User: The target is a CENP-V/GFA domain-containing protein from Pseudomonadota: MHIDGQCHCGQITFEAEIDPETVSVCHCRDCQTLTGSPFRVTAICTKADVKLTAGTPRIYGKRGDNGRMRFQHFCADCGSPLFTSGEGDQEDDWGIRWGSIRQRDKLRPVRQIWCQSAAVWIDAVPLLAGRPQD

The starting antibody Fv is: VH: EVQLQQSGPELVKPGASVKISCKTSGYDLTLAIMYWVKQSLGKSLEWIGGNDNGFDQITYKQFFKGKATLTVDKSSSTAYMELRSLTSEDSAVYYCARFNPDVIGLRNFWGQGTSVTVSS VL: DIVMTQSQKFMSTSVGDRVSVTCKSSQNVFKNVAWYQQKPGQSPKALIYSGFVRYSGVPDHFTGSGSGTDFTLTISNVQSADLAEYFCQQNYRRPWTFGGGTKLEIK

Here is the predicted structure of the unmutated complex.
């Protein structure tokens, strides 16, 4: 599936080829912190599948629980997260943040990981009082 | 701490080829942007080409397609630029440069330059 | 290709003055402009990235400003060591492109 996306301010743009069946949720606490949300939603792809078309993301490196470095690519002006990538033997392992994808309404998560760290209230969200708009 | 060491000056005849090296010390090339720049005597800087944020794809300015070939040997941390079919218009100083987009170590380093003189 | 234009090729100033080097892009590049200093016989040195952010070790009398298509490098309290040529560069789209340069002369 061909997709395109951008950061919130629009100065960083990209294109990619993704498999919709790779879209996943992660409930780990690092993902909660890095996204500012109860979970992250990411499409998994390879380095060769992604192409920057404008701008240059800044990169933040963090060593994960398995001792390996993961790189977070983001817009330094608007703060939008865009990609994750690995090092060494994982340098081809890339993820695209679902919220930056223009076609995201066609991309539904098909699995979840780190459920043991899930917010205890995540199942209650559909039951909250809601309004169609603010 | 990052140093870009370029190969020495080249004096060559028209029609020849030259291969300039740019060795990086103290840094992993994985996420850096390596690029090359031409500066003719008394003139501005011209971007020749480079990679994107650790991607393998190399983009060239249209004029340099077919003139320049950029390669990287990751095992030796050395980038190369080959210039072919040289003419007097190719006489210039050539720089390699590195941009590291890491927020902690955000840096832009340039090599010392390699002078290429094409004369008959 | 995005054209970067530095309309002033030469500028003459005195020590202690404030000088502004201007640069115009042929299309919107947001804040994706860098500034370089090149002293005679030396490699270019990066001063500013993202329009206004100084690289580590760059003196604070260098200030970058602007966005979109109009960009300025301001040198306040000019020093004799600031005698150099100054280039703008867009890094918004490949190929990256430089301005023609502005030579700053101290009278």
């Amino acid at each position: 599936m061909h997709i395109d996306g951008q950061c919130h301010c629009g100065q960083i743009t990209f294109e990619a080829e993704i498999d919709p069946e790779t879209v996943s949720v992660c409930h780990c606490r690092d993902c909660q912190t890095l996204t500012g949300s109860p979970f992250r939603v990411t499409a998994i792809c390879t380095k060769a599948d992604v192409k920057l078309t404008a701008g240059t993301p800044r990169i933040y490196g963090k060593r994960g629980d398995n001792g390996r470095m993961r790189f977070q690519h983001f817009c330094a002006d608007c703060g939008s997260p865009l990609f994750t990538s690995g090092e060494g033997d994982q340098e081809d392992d890339w993820g695209i943040r679902w919220g930056s994808i223009r076609q995201r309404d066609k991309l539904r998560p098909v699995r979840q990981i780190w459920c043991q760290s899930a917010a205890v209230w995540i199942d209650a969200v559909p039951l909250l009082a809601g309004r169609p708009q603010d | 701490e990052v140093q870009l060491q370029q190969s020495g000056p080249e004096l060559v005849k028209p029609g020849a080829s030259v291969k300039i090296s740019c060795k990086t010390s103290g840094y992993d090339l994985t996420l850096a942007i390596m690029y090359w720049v031409k500066q003719s005597l008394g003139k501005s800087l011209e971007w020749i080409g480079g990679n994107d944020n650790g991607f393998d794809q190399i983009t060239y300015k249209q004029f340099f397609k077919g003139k320049a070939t950029l390669t990287v040997d990751k095992s030796s941390s050395t980038a190369y630029m080959e210039l072919r079919s040289l003419t007097s218009e190719d006489s210039a100083v050539y720089y390699c440069a590195r941009f590291n987009p890491d927020v902690i170590g955000l840096r832009n380093f340039w090599g010392q330059g390699t002078s290429v003189t094409v004369s008959s | 290709d995005i054209v970067m234009t530095q309309s002033q090729k030469f500028m003459s100033t005195s020590v202690g003055d404030r000088v502004s080097v201007t640069c115009k892009s042929s299309q919107n590049v947001f804040k994706n402009v860098a500034w370089y200093q090149q002293k005679p016989g030396q490699s270019p040195k990066a001063l500013i990235y993202s329009g206004f952010v100084r690289y580590s070790g760059v003196p604070d009398h260098f200030t970058g400003s602007g966005s979109g298509t109009d960009f300025t490098l301001t040198i306040s309290n000019v020093q004799s060591a600031d005698l150099a040529e100054y280039f703008c560069q867009q890094n918004y789209r490949r190929p990256w492109t430089f301005g023609g340069g502005t030579k700053l002369e101290i009278k």

Where do they meet?

Model: Every structure and binding effect here is inferred by computation, and none is observed. HC and LC mark the antibody's heavy and light chains, each numbered sequentially; unmarked residues are the target's.

The heavy chain rests on strand residues L52, R58, I59 and F71, with backbone hydrogen bonds from CDR-H3 to I59. The light chain reaches A54, R58 and loop residues Q11 and G55.

User: What does the first round do, with HC L31F and LC Y92H?

Model: It scores above the start and becomes the running best. In CDR-H1, HC F31 keeps the leucine's contacts with I59 and F71 and adds H73, so a broad ring may suit this patch. LC H92, in CDR-L3, preserves the tyrosine's contacts. Neither change can be credited alone.

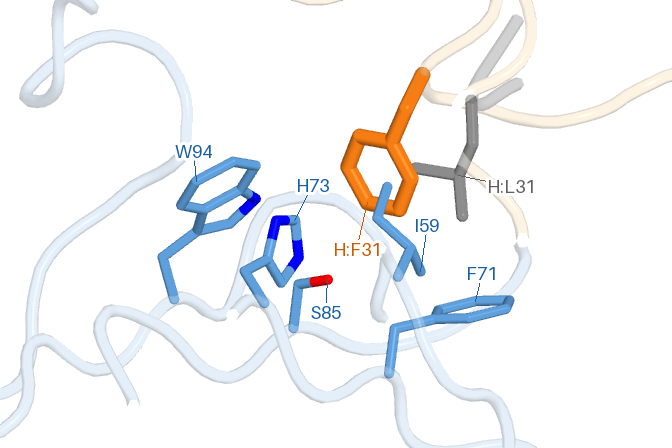
HC L31F near I59, F71 and H73, with the old side chain gray, the new one orange and target residues blue. Throughout, dashed lines are the polar contacts of just the one model drawn; a bond that most other predictions lack is treated as absent in the text.

User: And HC N53Q with HC G54V, in CDR-H2?

Model: A predicted gain, and both carry forward. HC Q53 hydrogen-bonds through its backbone to K47, replacing a bond to V50's backbone. Where glycine offered little, HC V54 lies against I59 and W94. HC F55 gains P57 and F83, and HC Q57 bonds to L52's backbone. This hydrophobic fit plausibly outweighs losses elsewhere, including HC F31's contact with H73.

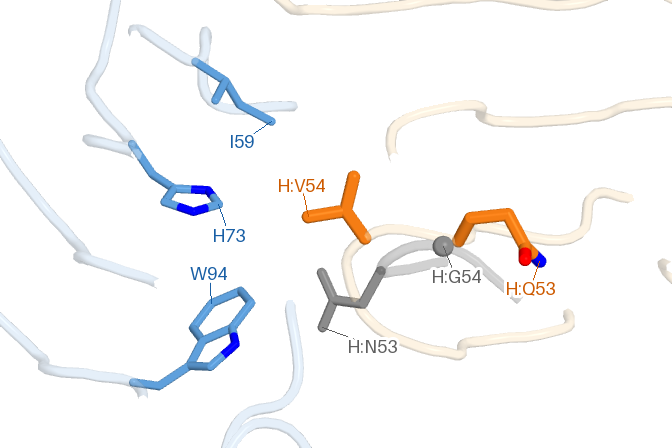
HC N53Q and HC G54V near I59, H73 and W94, with the old binder laid onto the new pose.

User: What about HC F31L, HC V54P and HC D102H?

Model: They score below the running best. HC L31 loses I59, while HC P54 leaves I59 and only grazes W94. In CDR-H3, HC H102 gains I59 and a bond to G61's backbone, apparently too little compensation.

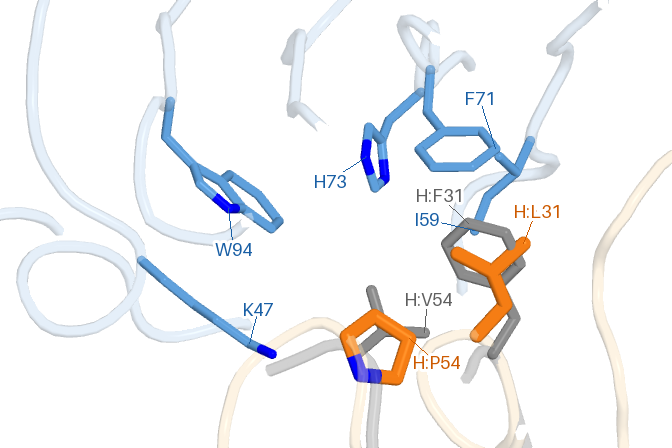
HC V54P and HC F31L near I59, F71 and W94.

User: HC F55M with LC K31Y?

Model: That gives a large predicted loss, with no reliable pose. In the running best, HC F55 nestles among V50, L52, P57, F83 and W94, where flexible methionine may fit less well. Tyrosine also cannot make the salt bridge from LC K31, in CDR-L1, to D77.

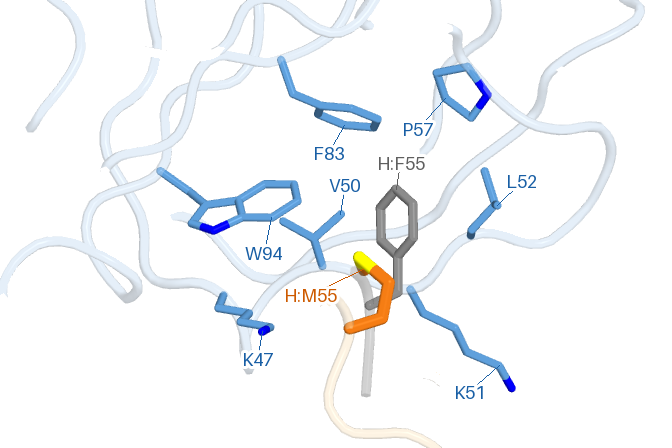
HC F55M near L52, F83 and W94, with the variant laid onto the earlier pose.

User: How do HC F31S and LC F30L fare?

Model: Far below the running best, and the binder cannot be placed confidently. Both remove rings: HC F31 covers I59 and F71, and LC F30 covers G10 and Q11. Smaller side chains probably leave those surfaces exposed.

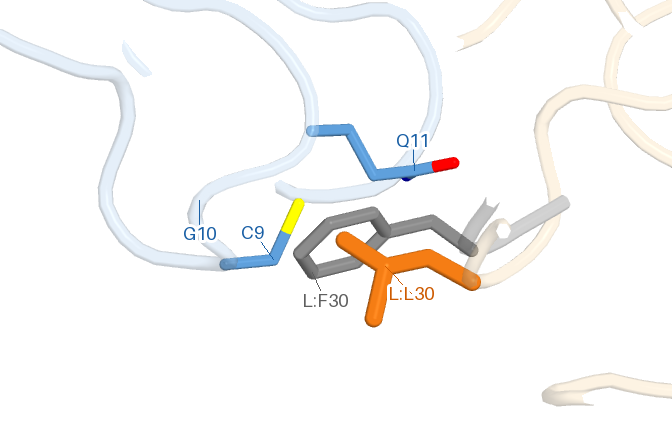
LC F30L beside C9, G10 and Q11.

User: And HC F31W with HC P101F?

Model: The predicted loss is large. HC W31 still touches I59 and F71. HC F101 keeps T56 and reaches R58 and A76, but loses proline's packing and backbone bond with I59, suggesting that the ring displaces CDR-H3. LC K31's salt bridge also disappears.

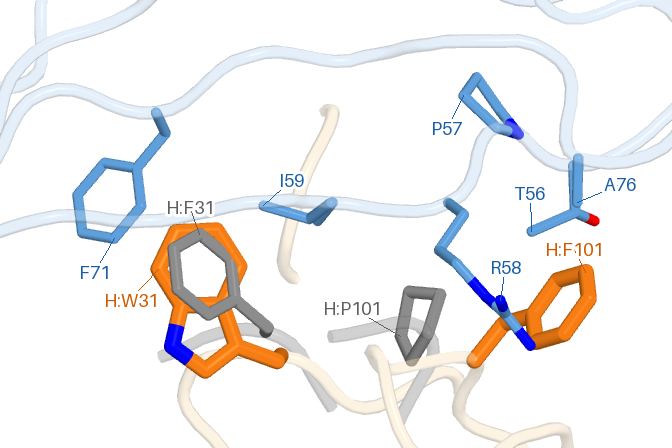
HC P101F and HC F31W near R58, I59 and F71.

User: Next, HC D52G, HC F55L and HC P101D?

Model: This round scores far below the running best and yields no dependable pose. HC D52 only brushes L52, but the other changes remove the ring beside W94 and put a charge where proline meets hydrophobic I59. Either could be costly.

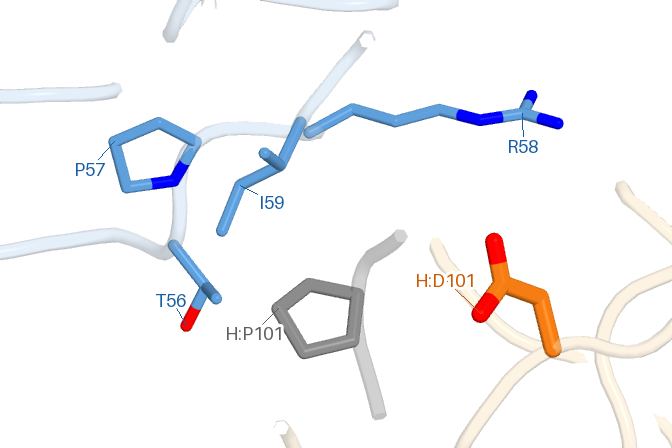
HC P101D near T56 and I59, with the variant laid onto the earlier pose.

User: What follows from HC D102H with LC H92N?

Model: A predicted loss. Unlike the aspartate, HC H102 packs against T56 and I59 and bonds to the backbones of P57 and I59. However, HC P101 and HC V103 lose their backbone bonds to I59, so the new bonds seem to come at their expense. LC N92 keeps the bond to G55 but stops packing against Q11.

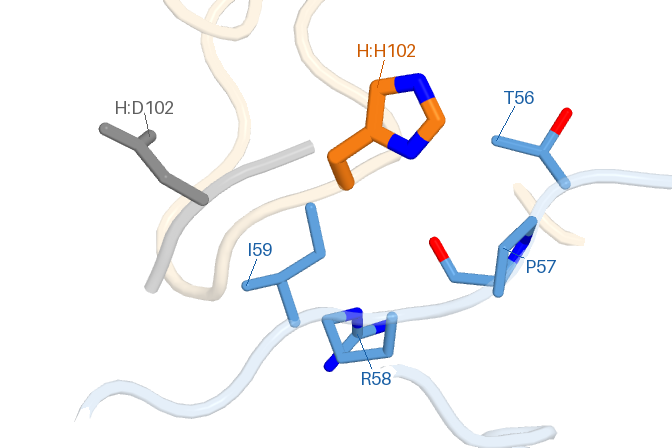
HC D102H near T56, P57 and I59, with the old binder laid onto the new pose.

User: How about HC V54P, HC F99L and HC V103T?

Model: The trio scores below the running best. HC P54 again withdraws from I59 and W94, and HC L99 loses a faint contact with T56. Polar HC T103 adds a bond to I59's backbone but gives up valine's packing with I59, Y60 and F74. HC P101's backbone bond goes too.

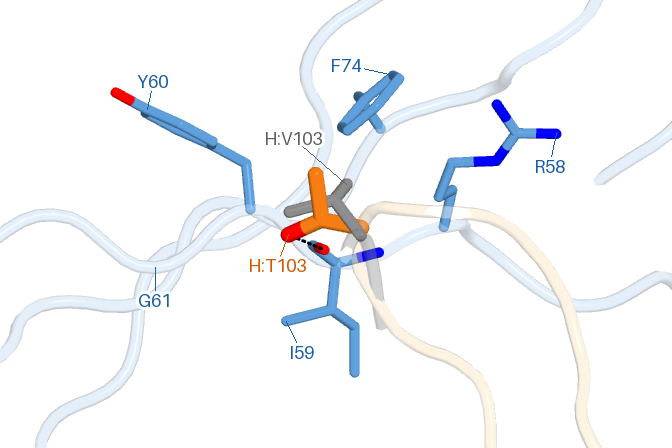
HC V103T near I59, Y60 and F74.

User: HC F99L with LC F30L and LC N32T?

Model: A large predicted loss, leaving the pose uncertain. HC F99 and LC N32 only skim the target, so losing LC F30's ring over G10 and Q11 is a plausible cause, though it is not isolated.

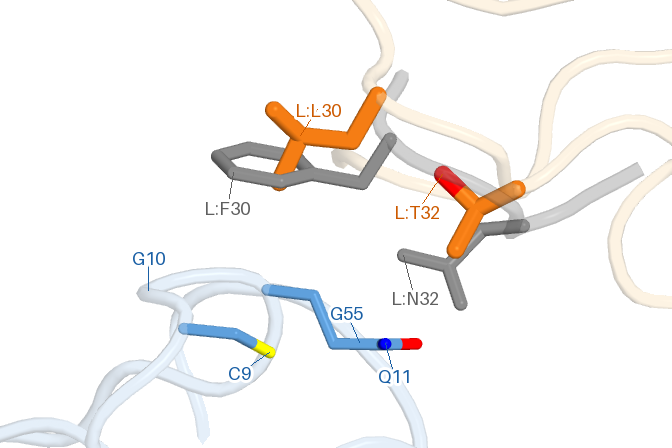
LC F30L and LC N32T near G10, Q11 and G55.

User: What if HC V54L and HC F55L come together?

Model: They score far below the running best. HC L54 keeps W94 but loses I59, and HC L55 makes no lasting contact. HC D56 and HC Q57 also let go of the target. Hydrophobicity alone seems insufficient here; the loop probably needs the ring's size and flat shape.

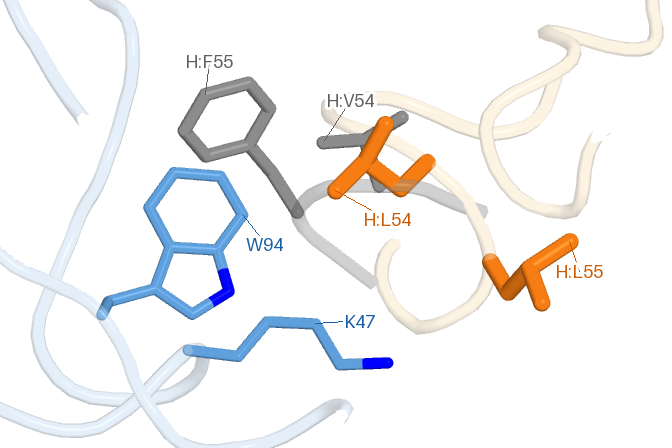
HC F55L and HC V54L near K47 and W94, with the old binder laid onto the new pose.

User: And HC Q57D with HC D102W?

Model: The pair brings a predicted loss. HC W102 gains I59 and F71, but the shorter, charged HC D57 gives up glutamine's packing against K51 and L52 and its bond to L52's backbone. HC F55 also loses P57.

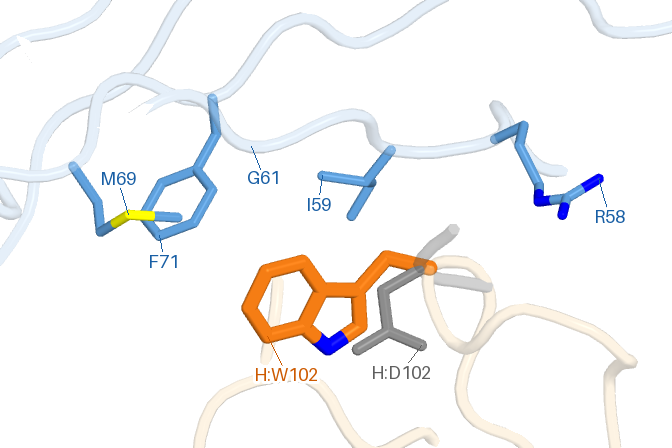
HC D102W near I59 and F71.

User: What happens with HC I33Y and HC F55L?

Model: The design scores far below the running best, without a trustworthy pose. Tyrosine adds bulk in CDR-H1 where isoleucine just grazes T56, and CDR-H2 again lacks its ring, which may be the greater cost.

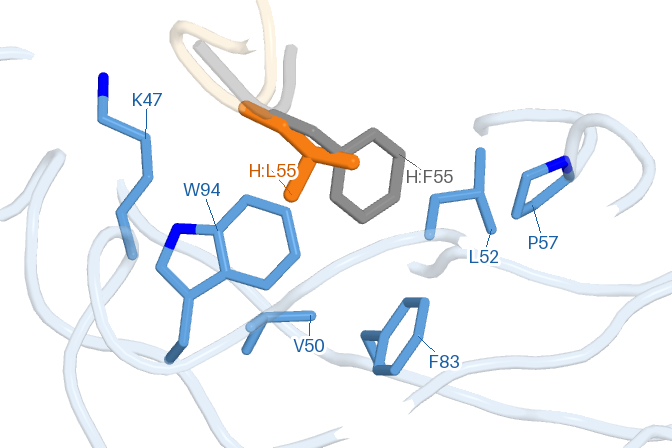
HC F55L near L52, F83 and W94.

User: LC F30N and LC N91H?

Model: Here the predicted loss is large, and no convincing pose emerges. Small, polar asparagine probably cannot cover G10 and Q11 as phenylalanine does. LC N91 lies lightly against G55 and T56, and histidine's effect there is unclear.

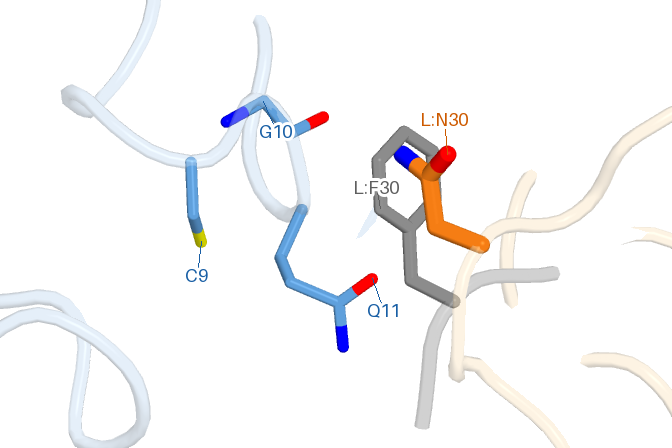
LC F30N beside C9, G10 and Q11.

User: What about HC Q53E, HC D102A and HC G105P?

Model: These score above the running best, and all carry forward. HC E53 keeps the backbone bond to K47. HC A102 packs against I59, which aspartate only brushed, so a small nonpolar group may suit that spot. HC P105, like the glycine, makes no steady contact but might stiffen CDR-H3.

Elsewhere, HC F99 gains T56 and LC H92 bonds to Q11's backbone. HC K74 loses both a salt bridge to E91 and an unfavorable approach to K47, while HC D56 nears the like-charged E91. These mixed shifts single out no cause.

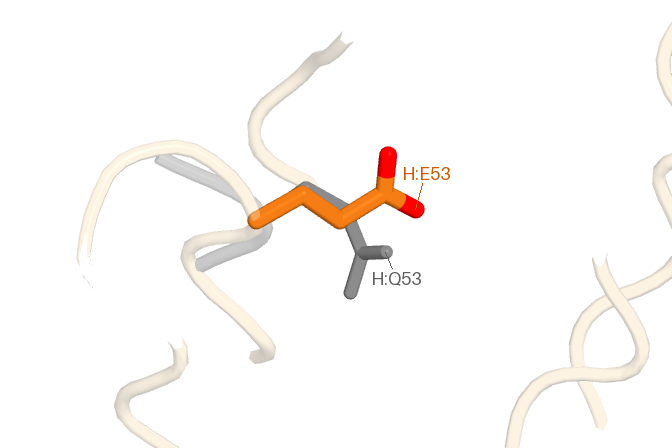
HC Q53E, with no target residue close enough to be drawn.

User: And HC D52V, HC V54I and HC P101Y?

Model: They give a large predicted loss and no reliable pose. HC D52 has little contact to lose, but isoleucine may crowd valine's place against I59 and W94, and tyrosine may disturb proline's backbone pairing with I59.

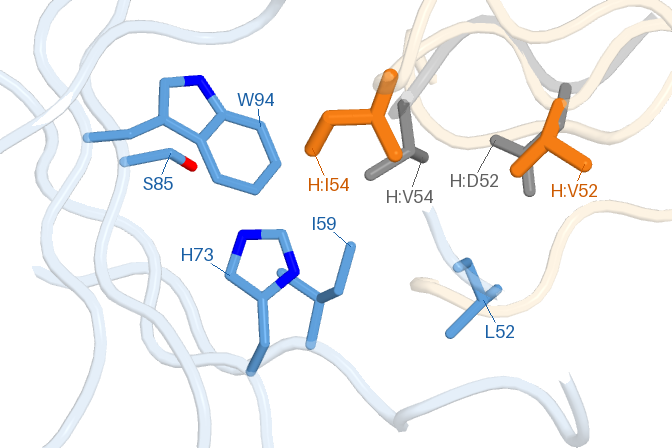
HC V54I and HC D52V near L52, I59 and W94.

User: How do HC F31I, HC E53R and HC F55N do?

Model: Far below the running best, with the binder's placement unresolved. The rings facing F71 and W94 both go, and arginine brings a positive charge near K47. Any of these could contribute.

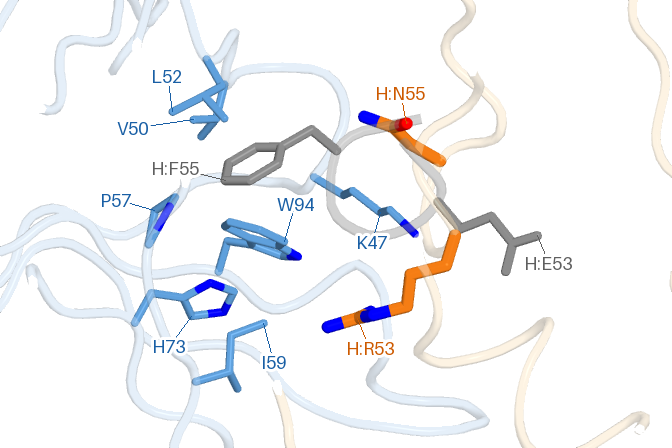
HC F55N and HC E53R near K47, L52 and W94, with the variant laid onto the earlier pose.

User: Which design is best overall?

Model: The one combining HC L31F, HC N53E, HC G54V, HC D102A, HC G105P and LC Y92H. It scores far above the start, with a moderately confident predicted interface.

Its sequence is: VH: EVQLQQSGPELVKPGASVKISCKTSGYDLTFAIMYWVKQSLGKSLEWIGGNDEVFDQITYKQFFKGKATLTVDKSSSTAYMELRSLTSEDSAVYYCARFNPAVIPLRNFWGQGTSVTVSS VL: DIVMTQSQKFMSTSVGDRVSVTCKSSQNVFKNVAWYQQKPGQSPKALIYSGFVRYSGVPDHFTGSGSGTDFTLTISNVQSADLAEYFCQQNHRRPWTFGGGTKLEIK

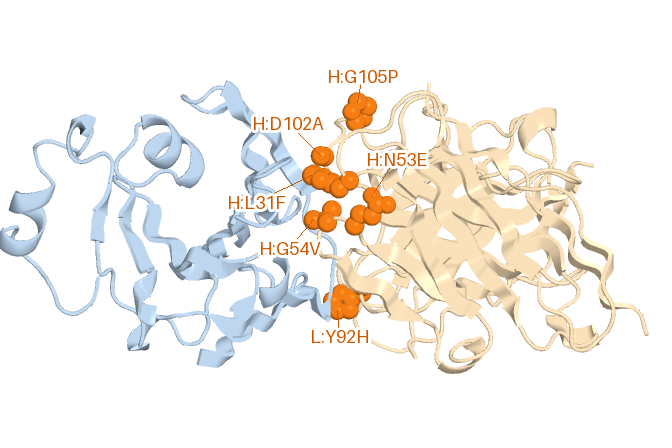
The final complex, with the target pale blue, the binder pale orange and side chains that differ from the start as orange spheres.

User: What does this target want from a binder?

Model: The predictions favor phenylalanine rings at HC F55 among V50, L52, P57, F83 and W94, at HC F31 against I59 and F71, and at LC F30 over G10 and Q11. Around I59 they favor compact nonpolar residues: HC V54, HC A102 and HC P101 with its backbone bond. Polar support comes from HC Q57 to L52, LC H92 to Q11 and G55, and salt bridges from HC D56 to K47 and LC K31 to D77.

Because the changes come in groups, each preference is an inference. The predictions disfavor replacing those rings, putting bulk or charge at HC 101, and trading the existing backbone bonds with I59 for new contacts.